# Reading a nanobody interface on a glycosyltransferase

The target, a glycosyltransferase sequence from Acidithiobacillus ferrooxidans that may be a single domain: MTASIIVPCHNESGSLQTLYTRVRAVMDEAGEPWEMICVNDGSGDDTLLQLIALHHQDRRVRVIDLSRNFGKEAALTAGLDAAQGEAAIPLD

The starting binder, a 116-residue nanobody: QVQLVESGGGLVRTGGSLRLSCAASGSTSNIDFMKWYRQAPGLQREWIATIYLTGEIYYASSVEGRFTGSRENEETVYLYLNNLEPEDTAVYYCEVIDQRTAEEYWGQGTQVTVSS

Here is the predicted structure of the unmutated complex.
């Protein structure tokens, strides 16, 4: 079963790589196909740059770049709409 | 198991500079980046910088332009603290996460005290 991990991101430059590492470790141990949809919700720091770098390192990371900060619920909705997995798991 | 040792802290006057170091030892083959944090009394730990093995470095906005990270080698990073202000007073920690297991390791910290 393919899982889509939905991650709203606003000013996450200090936490993003650690979060990705944890998601990868858990999902790879589970052995199921997965994707991580990160929604950049108008960040003012290096979050988008780091998300782009993560996508290039691991194509299972997908990035949605919102034009401005719309808020967590809107970011989650955008990620859920883009999800291709059989199960969607929002992260907070 | 990874062990981290920070060093280089001390007492400096406003406007002064320090060089902190973090040395990793043990099972270090799955470390891709090392992070610096600081914690002032009564406050939550604050992320300061992430230094990647590949050379990319990201900084918190609160220290950008004043602090500079560098990597000496695969197990040692530095944080150069310049133009220090009293609000930079904190215990500075380094942290790594094993990329295979997601196990986090923290150092004991090194105290930086900036006097006026």
């Amino acid at each position: 079963m393919t899982a889509s991990i939905i991650v709203p991101c606003h000013n996450e430059s200090g936490s993003l790589q650690t979060l990705y590492t944890r998601v990868r470790a858990v999902m790879d141990e589970a052995g199921e196909p997965w994707e991580m949809i990160c929604v950049n919700d108008g960040s003012g720091d290096d979050t988008l740059l780091q998300l782009i770098a993560l996508h290039h390192q691991d194509r299972r990371v997908r990035v949605i770049d919102l034009s401005r900060n719309f808020g967590k619920e809107a970011a989650l909705t955008a990620g859920l709409d883009a999800a291709q997995g059989e199960a969607a798991i929002p992260l907070d | 198991q990874v062990q981290l040792v920070e060093s280089g802290g001390g007492l400096v006057r406003t406007g002064g500079s320090l060089r902190l170091s973090c040395a990793a030892s043990g099972s270090t083959s799955n470390i891709d980046f090392m992070k610096w944090y600081r914690q002032a009394p009564g406050l939550q730990r604050e992320w300061i910088a992430t230094i990647y093995l590949t050379g990319e470095i990201y900084y918190a906005s609160s220290v950008e332009g004043r602090f500079t990270g560098s990597r000496e080698n695969e197990e040692t990073v530095y944080l150069y603290l310049n133009n220090l202000e009293p609000e930079d007073t904190a215990v500075y920690y380094c942290e790594v996460i094993d990329q295979r297991t997601a196990e986090e390791y923290w150092g004991q910290g090194t105290q930086v005290t900036v006097s006026s």

The site combines the target's helical residues Gln17, Thr18, Thr21, Arg22, Arg24, Ala25 and Gln50 with its loop residues Ser13, Gly14, Ser15 and Asp46. The nanobody meets it with all three CDR loops and the framework residue Trp47. Numbering runs sequentially along each chain and follows no antibody scheme.

Every structure and binding outcome here is computed, and none is measured. Mutations are always in the nanobody, and each variant is compared with the parent, the best design up to that point.

Variant 1. Might a variant with isoleucine in place of Tyr58 and asparagine in place of Asp98 be expected to bind more poorly? Result: Yes, much poorer binding is expected. In the parent, Tyr58 of CDR2 rests against the target's Asp46 and Gln50, while Asp98 of CDR3 only grazes its Thr21. The variant has no reliable pose. Isoleucine may suit those polar neighbors badly, but the lost charge at 98 could also matter.

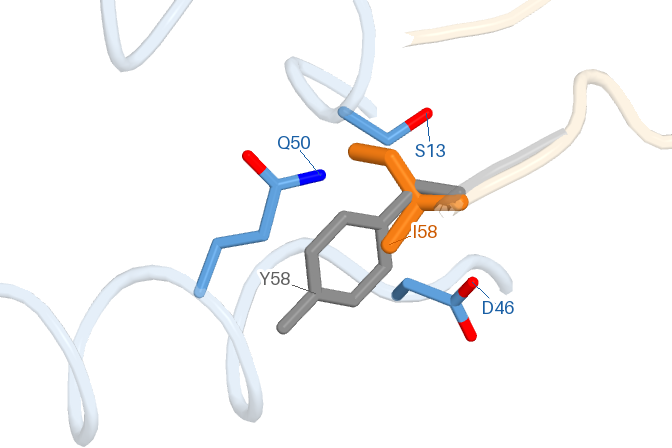
Isoleucine in place of Tyr58, overlaid on the parent's pose near Ser13, Asp46 and Gln50, with the old side chain gray, the new one orange and target residues blue. The close-ups each come from a single predicted structure, whose polar contacts are dashed; only those that persist from model to model count as bonds in the text.

Variant 2. With glutamate in place of Tyr52 and histidine in place of Tyr58, does predicted binding go down? Result: Yes, it drops sharply. These CDR2 tyrosines lie against the target, Tyr52 on Gln17 and Tyr58 on Asp46 and Gln50, and the variant cannot be placed with confidence. Glutamate trades a ring for a charge and histidine offers a smaller ring, so either could be responsible.

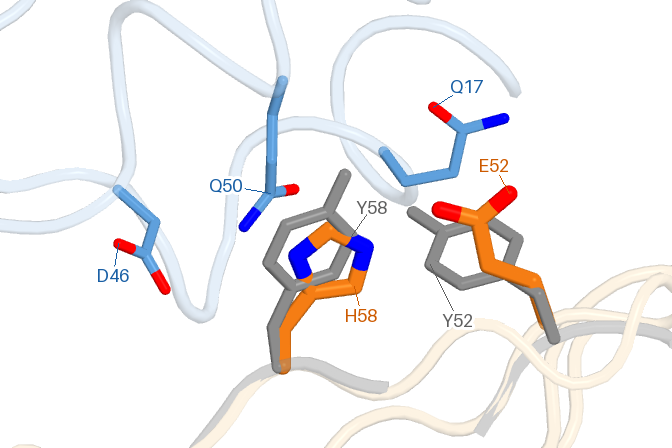
Glutamate at 52 and histidine at 58, overlaid on the parent's pose with the target's Gln17, Asp46 and Gln50.

Variant 3. Does leucine in place of Tyr58 hurt or help predicted binding? Result: It hurts badly. This mutation alone leaves no dependable pose. Leucine has neither a flat ring nor a hydroxyl, and a purely hydrocarbon side chain is probably a poor partner for the target's Asp46 and Gln50.

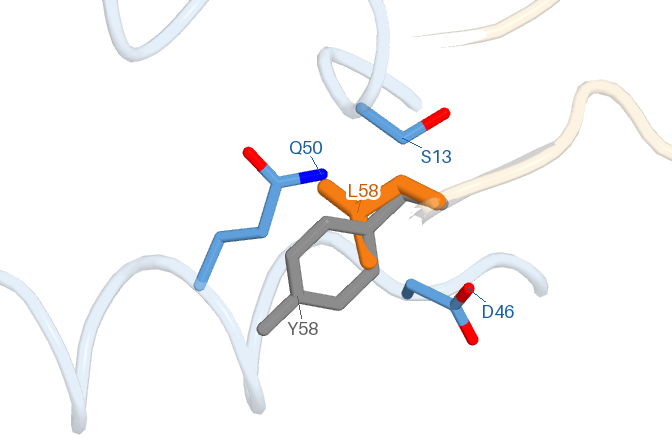
Leucine in place of Tyr58, overlaid on the parent's pose near the target's Ser13, Asp46 and Gln50.

Variant 4. Should valine in place of Gln99 count as a predicted gain in binding? Result: No, it is a large predicted loss. Gln99 in CDR3 hydrogen-bonds to the target's Thr21 and Arg24, and its backbone also bonds to Arg24. Valine is shorter and its side chain cannot hydrogen-bond, which may be why no convincing pose emerges.

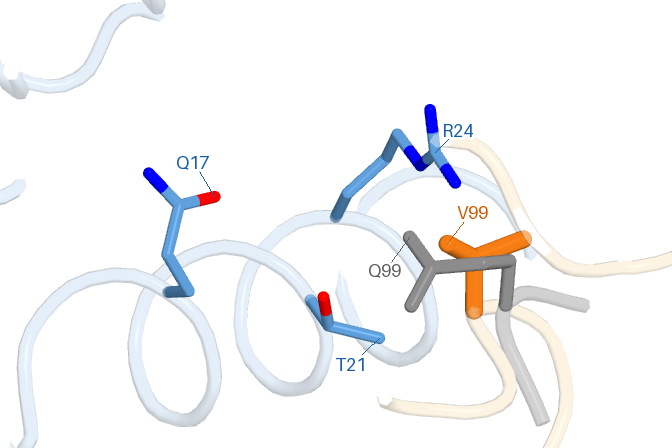
Valine in place of Gln99, with the target's Gln17, Thr21 and Arg24.

Variant 5. Might glycine in place of both Asn30 and Ala102 be expected to weaken binding? Result: Yes, far weaker binding is expected. Asn30 in CDR1 has no lasting contact with the target, whereas Ala102 in CDR3 nestles against the target's Thr21 and Arg22. The variant's placement is uncertain. Losing alanine's methyl group could matter, as could extra flexibility in either loop.

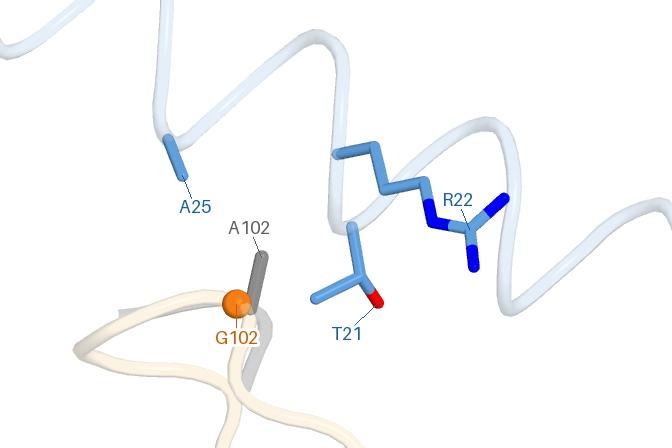
Glycine in place of Ala102, overlaid on the parent's pose near the target's Thr21, Arg22 and Ala25.

Variant 6. With methionine in place of Phe33, does predicted binding fall? Result: Yes, it falls a long way. Phe33 in CDR1 leans on the target's Gln17, and with methionine there is no trustworthy pose. Both side chains are hydrophobic, so the ring's rigid, flat shape may be what counts.

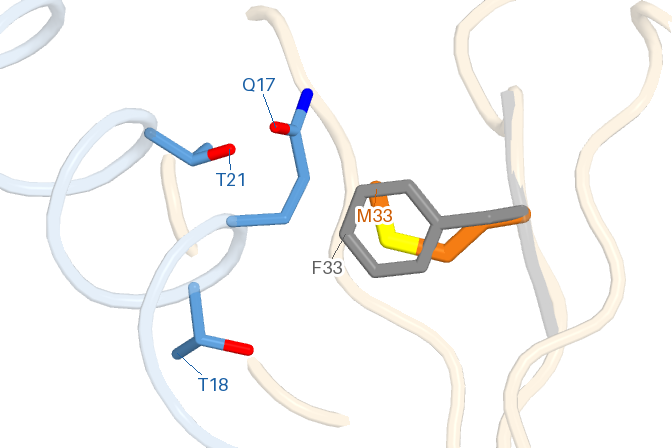
Methionine in place of Phe33, overlaid on the parent's pose with the target's Gln17, Thr18 and Thr21.

Variant 7. Do isoleucine in place of Tyr52 and valine in place of Ile97 hurt or help predicted binding? Result: Together they hurt severely. In the parent, Tyr52 touches the target's Gln17, and Ile97 of CDR3 sits against its Thr21. The variant settles into no clear pose. Both replacements are smaller and could leave gaps, but their effects cannot be separated.

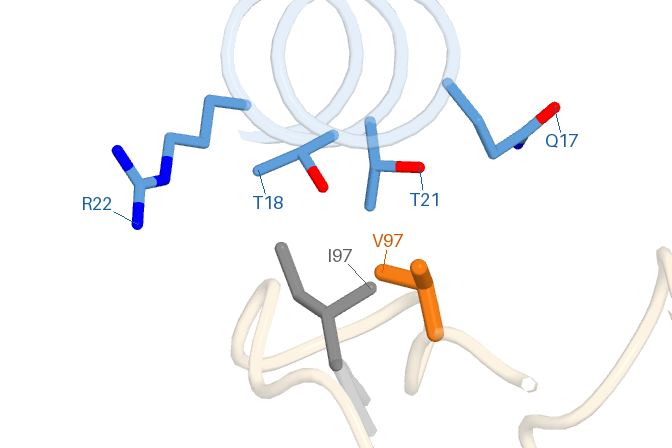
Valine in place of Ile97, with the target's Gln17, Thr18, Thr21 and Arg22.

Variant 8. Should a variant with leucine in place of Phe33 and asparagine in place of Tyr52 be considered a predicted gain? Result: No, it is predicted to lose much of its binding. Both rings that meet the target's Gln17 are removed at once, and the model finds no secure placement. Smaller side chains plausibly cover that glutamine less well.

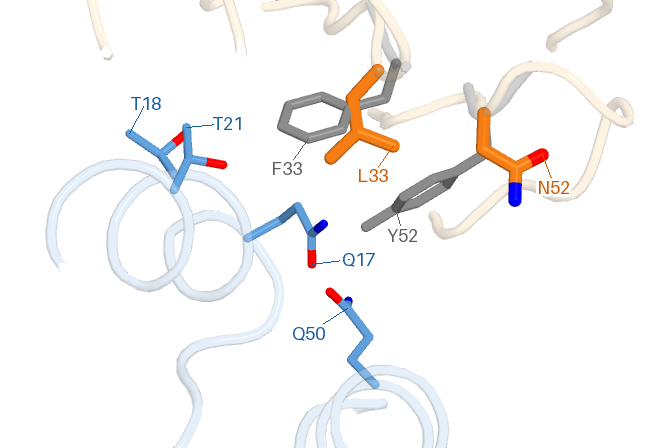
Leucine at 33 and asparagine at 52, overlaid on the parent's pose with the target's Gln17, Thr18, Thr21 and Gln50.

Variant 9. Might asparagine in place of Phe33, with glutamine in place of Glu104, be expected to bind more poorly? Result: Yes, it should bind far more poorly. Phe33 supplies packing against the target's Gln17, and Glu104 in CDR3 forms a salt bridge with its Arg22. The variant gives up both the ring and the charge, and either loss might account for its unreliable pose.

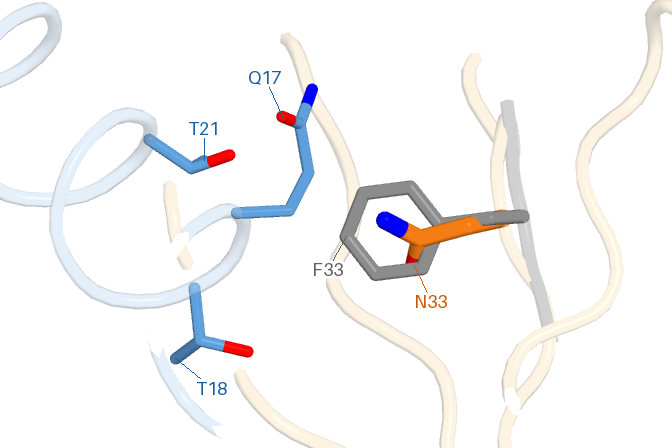
Asparagine in place of Phe33, overlaid on the parent's pose near the target's Gln17, Thr18 and Thr21.

Variant 10. With asparagine in place of Tyr52 and serine in place of Gln99, does predicted binding go down? Result: Yes, steeply. No credible pose remains. Serine can hydrogen-bond, but may be too short to reach the target's Thr21 and Arg24 as glutamine does. Since Tyr52's packing on the target's Gln17 is also at stake, reach is only one possible explanation.

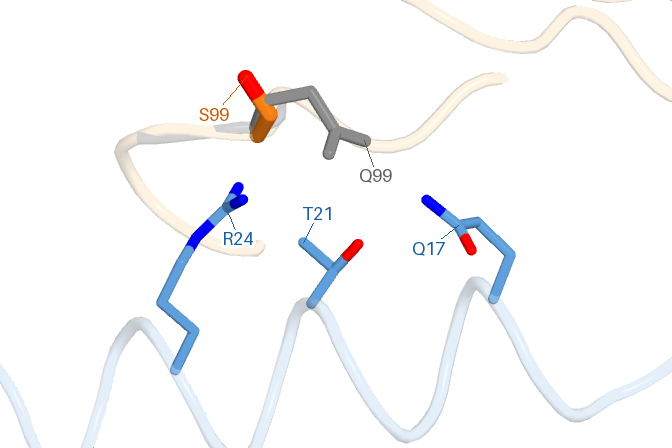
Serine in place of Gln99, overlaid on the parent's pose with the target's Gln17, Thr21 and Arg24.

Variant 11. Does histidine in place of Phe33 hurt or help predicted binding? Result: It hurts greatly. Histidine keeps a flat ring at the position facing the target's Gln17, yet the pose is again doubtful. Taken with the methionine result, this suggests a need for a ring that is also large and nonpolar.

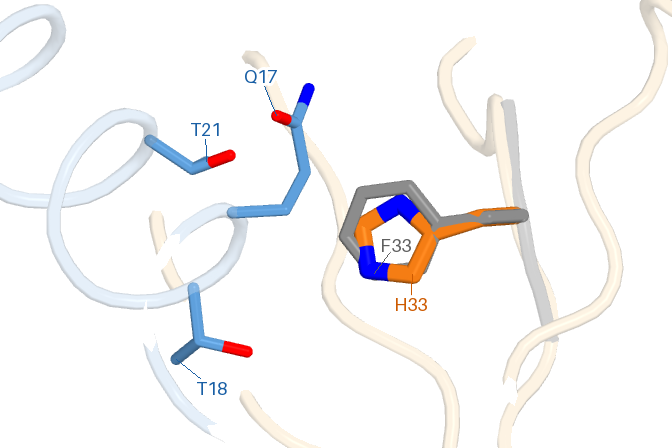
Histidine in place of Phe33, overlaid on the parent's pose near the target's Gln17, Thr18 and Thr21.

Variant 12. Should alanine in place of Ile57, with serine in place of Tyr58, count as a predicted gain in binding? Result: Yes, it gains predicted binding and becomes the parent. Position 57 in CDR2 makes no steady contact before or after. Where tyrosine simply packed against the target's Asp46 and Gln50, serine hydrogen-bonds to both, and Tyr52 now bonds to Gln50 too. A small hydroxyl side chain seems to suit this polar patch, though Ala57 may contribute indirectly.

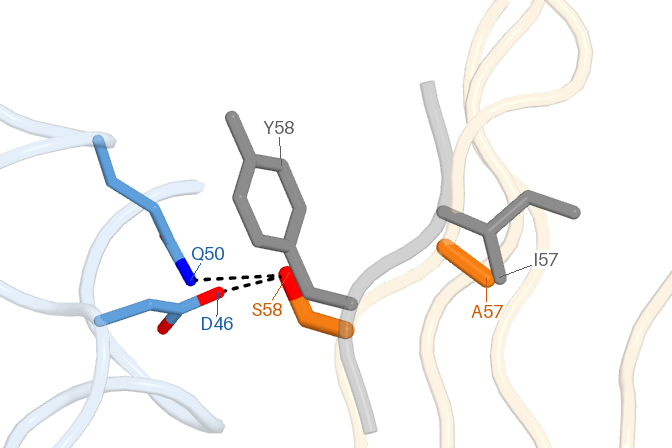
Alanine in place of Ile57 and serine in place of Tyr58, with the target's Asp46 and Gln50.

Variant 13. Might phenylalanine in place of Tyr52 and leucine in place of Ser58 be expected to weaken binding? Result: Yes, binding should be much weaker. Each mutation removes a hydroxyl: Tyr52 bonds to the target's Gln50, and Ser58 to its Asp46 and Gln50. The variant lacks a dependable pose. Leucine at 58 already fared badly alone, so this says little about phenylalanine at 52.

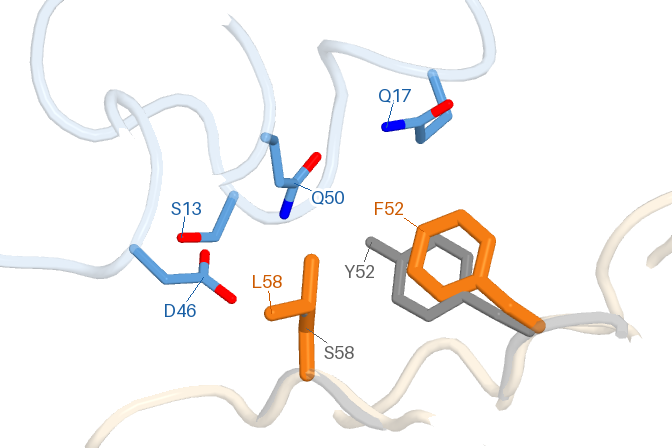
Phenylalanine at 52 and leucine at 58, overlaid on the parent's pose with the target's Ser13, Gln17, Asp46 and Gln50.

Variant 14. With aspartate in place of Glu104, does predicted binding go down? Result: No, it goes up, and this variant becomes the parent. The salt bridge to the target's Arg22 is present before and after, so the contacts do not explain the gain. Aspartate is one carbon shorter and may hold the same charge in place with less flexibility.

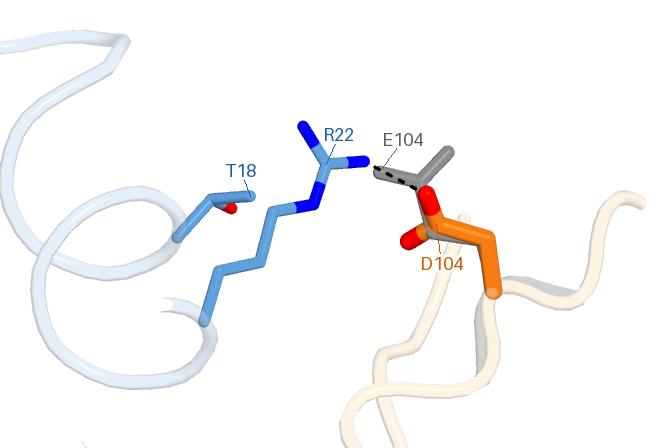
Aspartate in place of Glu104, with the target's Thr18 and Arg22.

Variant 15. Does tyrosine in place of Ser58 hurt or help predicted binding? Result: It hurts considerably. Restoring the original residue, with Ala57 and Asp104 retained, leaves no reliable pose. This isolates serine's value in the current parent. Tyrosine also has a hydroxyl, but probably carries it too far out to copy serine's bonds to the target's Asp46 and Gln50.

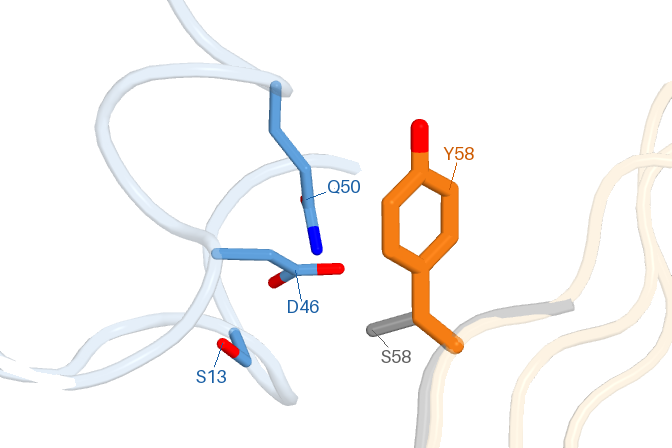
Tyrosine in place of Ser58, overlaid on the parent's pose near the target's Ser13, Asp46 and Gln50.

Variant 16. Should methionine in place of Tyr52 be considered a predicted gain? Result: No, it loses predicted binding. Tyrosine packs against the target's Gln17 and hydrogen-bonds to its Gln50. With methionine the nanobody adopts a different pose, in which the new side chain meets the target's Leu49, Ile52 and Ala53. That hydrophobic patch suits methionine chemically, but apparently does not make up for the original arrangement.

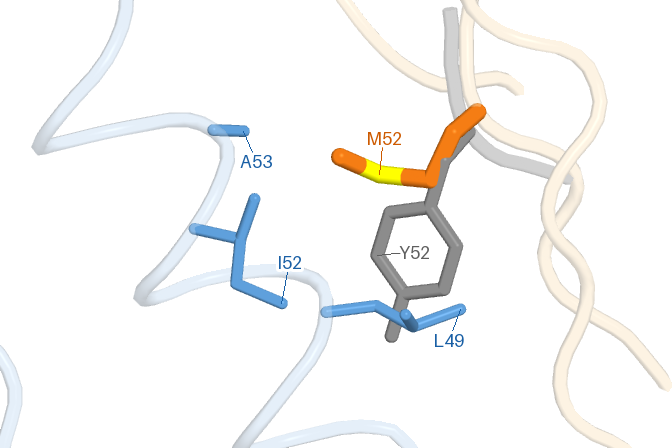
Methionine in place of Tyr52, with the old binder overlaid on the new pose beside the target's Leu49, Ile52 and Ala53.

Variant 17. Might threonine in place of Ile97 be expected to bind more poorly? Result: Yes, far poorer binding is expected. Isoleucine presses against the target's Thr21, and the variant cannot be positioned with any certainty. Threonine branches in the same way but is smaller and polar, suggesting that this spot needs hydrophobic bulk.

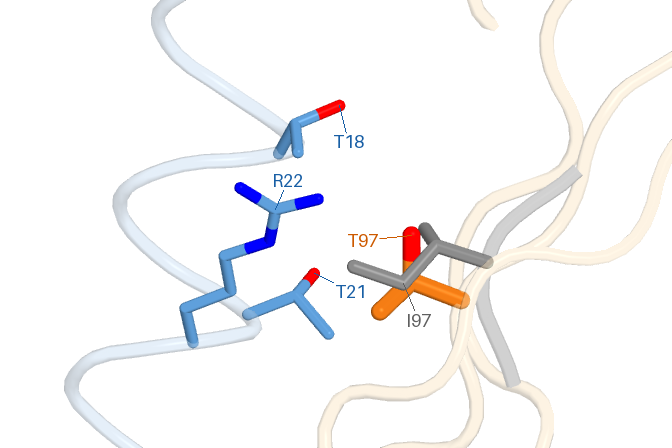
Threonine in place of Ile97, with the target's Thr18, Thr21 and Arg22.

The best design overall comes from variant 14 and carries Ala57, Ser58 and Asp104. It is predicted to bind far better than the starting nanobody, with a confidently modelled interface.

Its sequence: QVQLVESGGGLVRTGGSLRLSCAASGSTSNIDFMKWYRQAPGLQREWIATIYLTGEASYASSVEGRFTGSRENEETVYLYLNNLEPEDTAVYYCEVIDQRTAEDYWGQGTQVTVSS

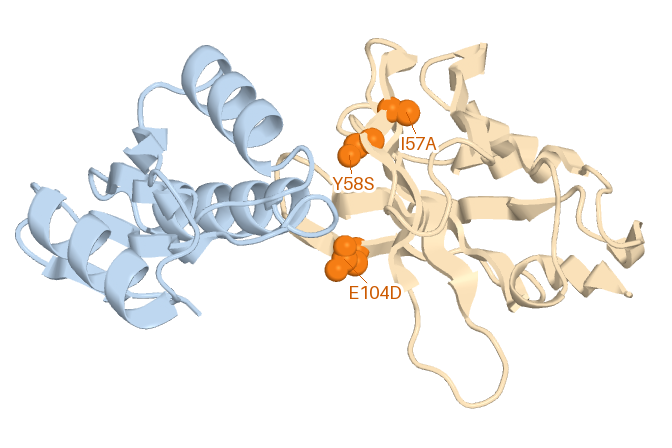
The final complex, with the target pale blue, the binder pale orange and the side chains that differ from the start as orange spheres.

So what does this target want? Against its Gln17, the predictions favor the nanobody's aromatic pair, Phe33 and Tyr52, with the tyrosine also bonding to the target's Gln50. For the target's Asp46 and Gln50, they favor a small hydroxyl side chain, Ser58, tested only alongside Ala57.

In CDR3, they favor hydrophobic Ile97 against the target's Thr21, the long, polar Gln99 for its Thr21 and Arg24, and an acid at 104 for its Arg22, with aspartate ahead of glutamate. The binder's Ala102 adds packing, though it was never changed alone. The binder's Lys35 bonds to the target's Gly14 backbone and Thr18, and its Trp47 rests on the target's Ser13 and Gly14, but neither was varied.

The predictions argue against leucine or a return to tyrosine at binder position 58, methionine or histidine at 33, methionine at 52, valine at 99 and threonine at 97. Although the site is largely polar, they favor hydrophobic packing along the target's Gln17 and Thr21, flanked by polar groups of suitable length.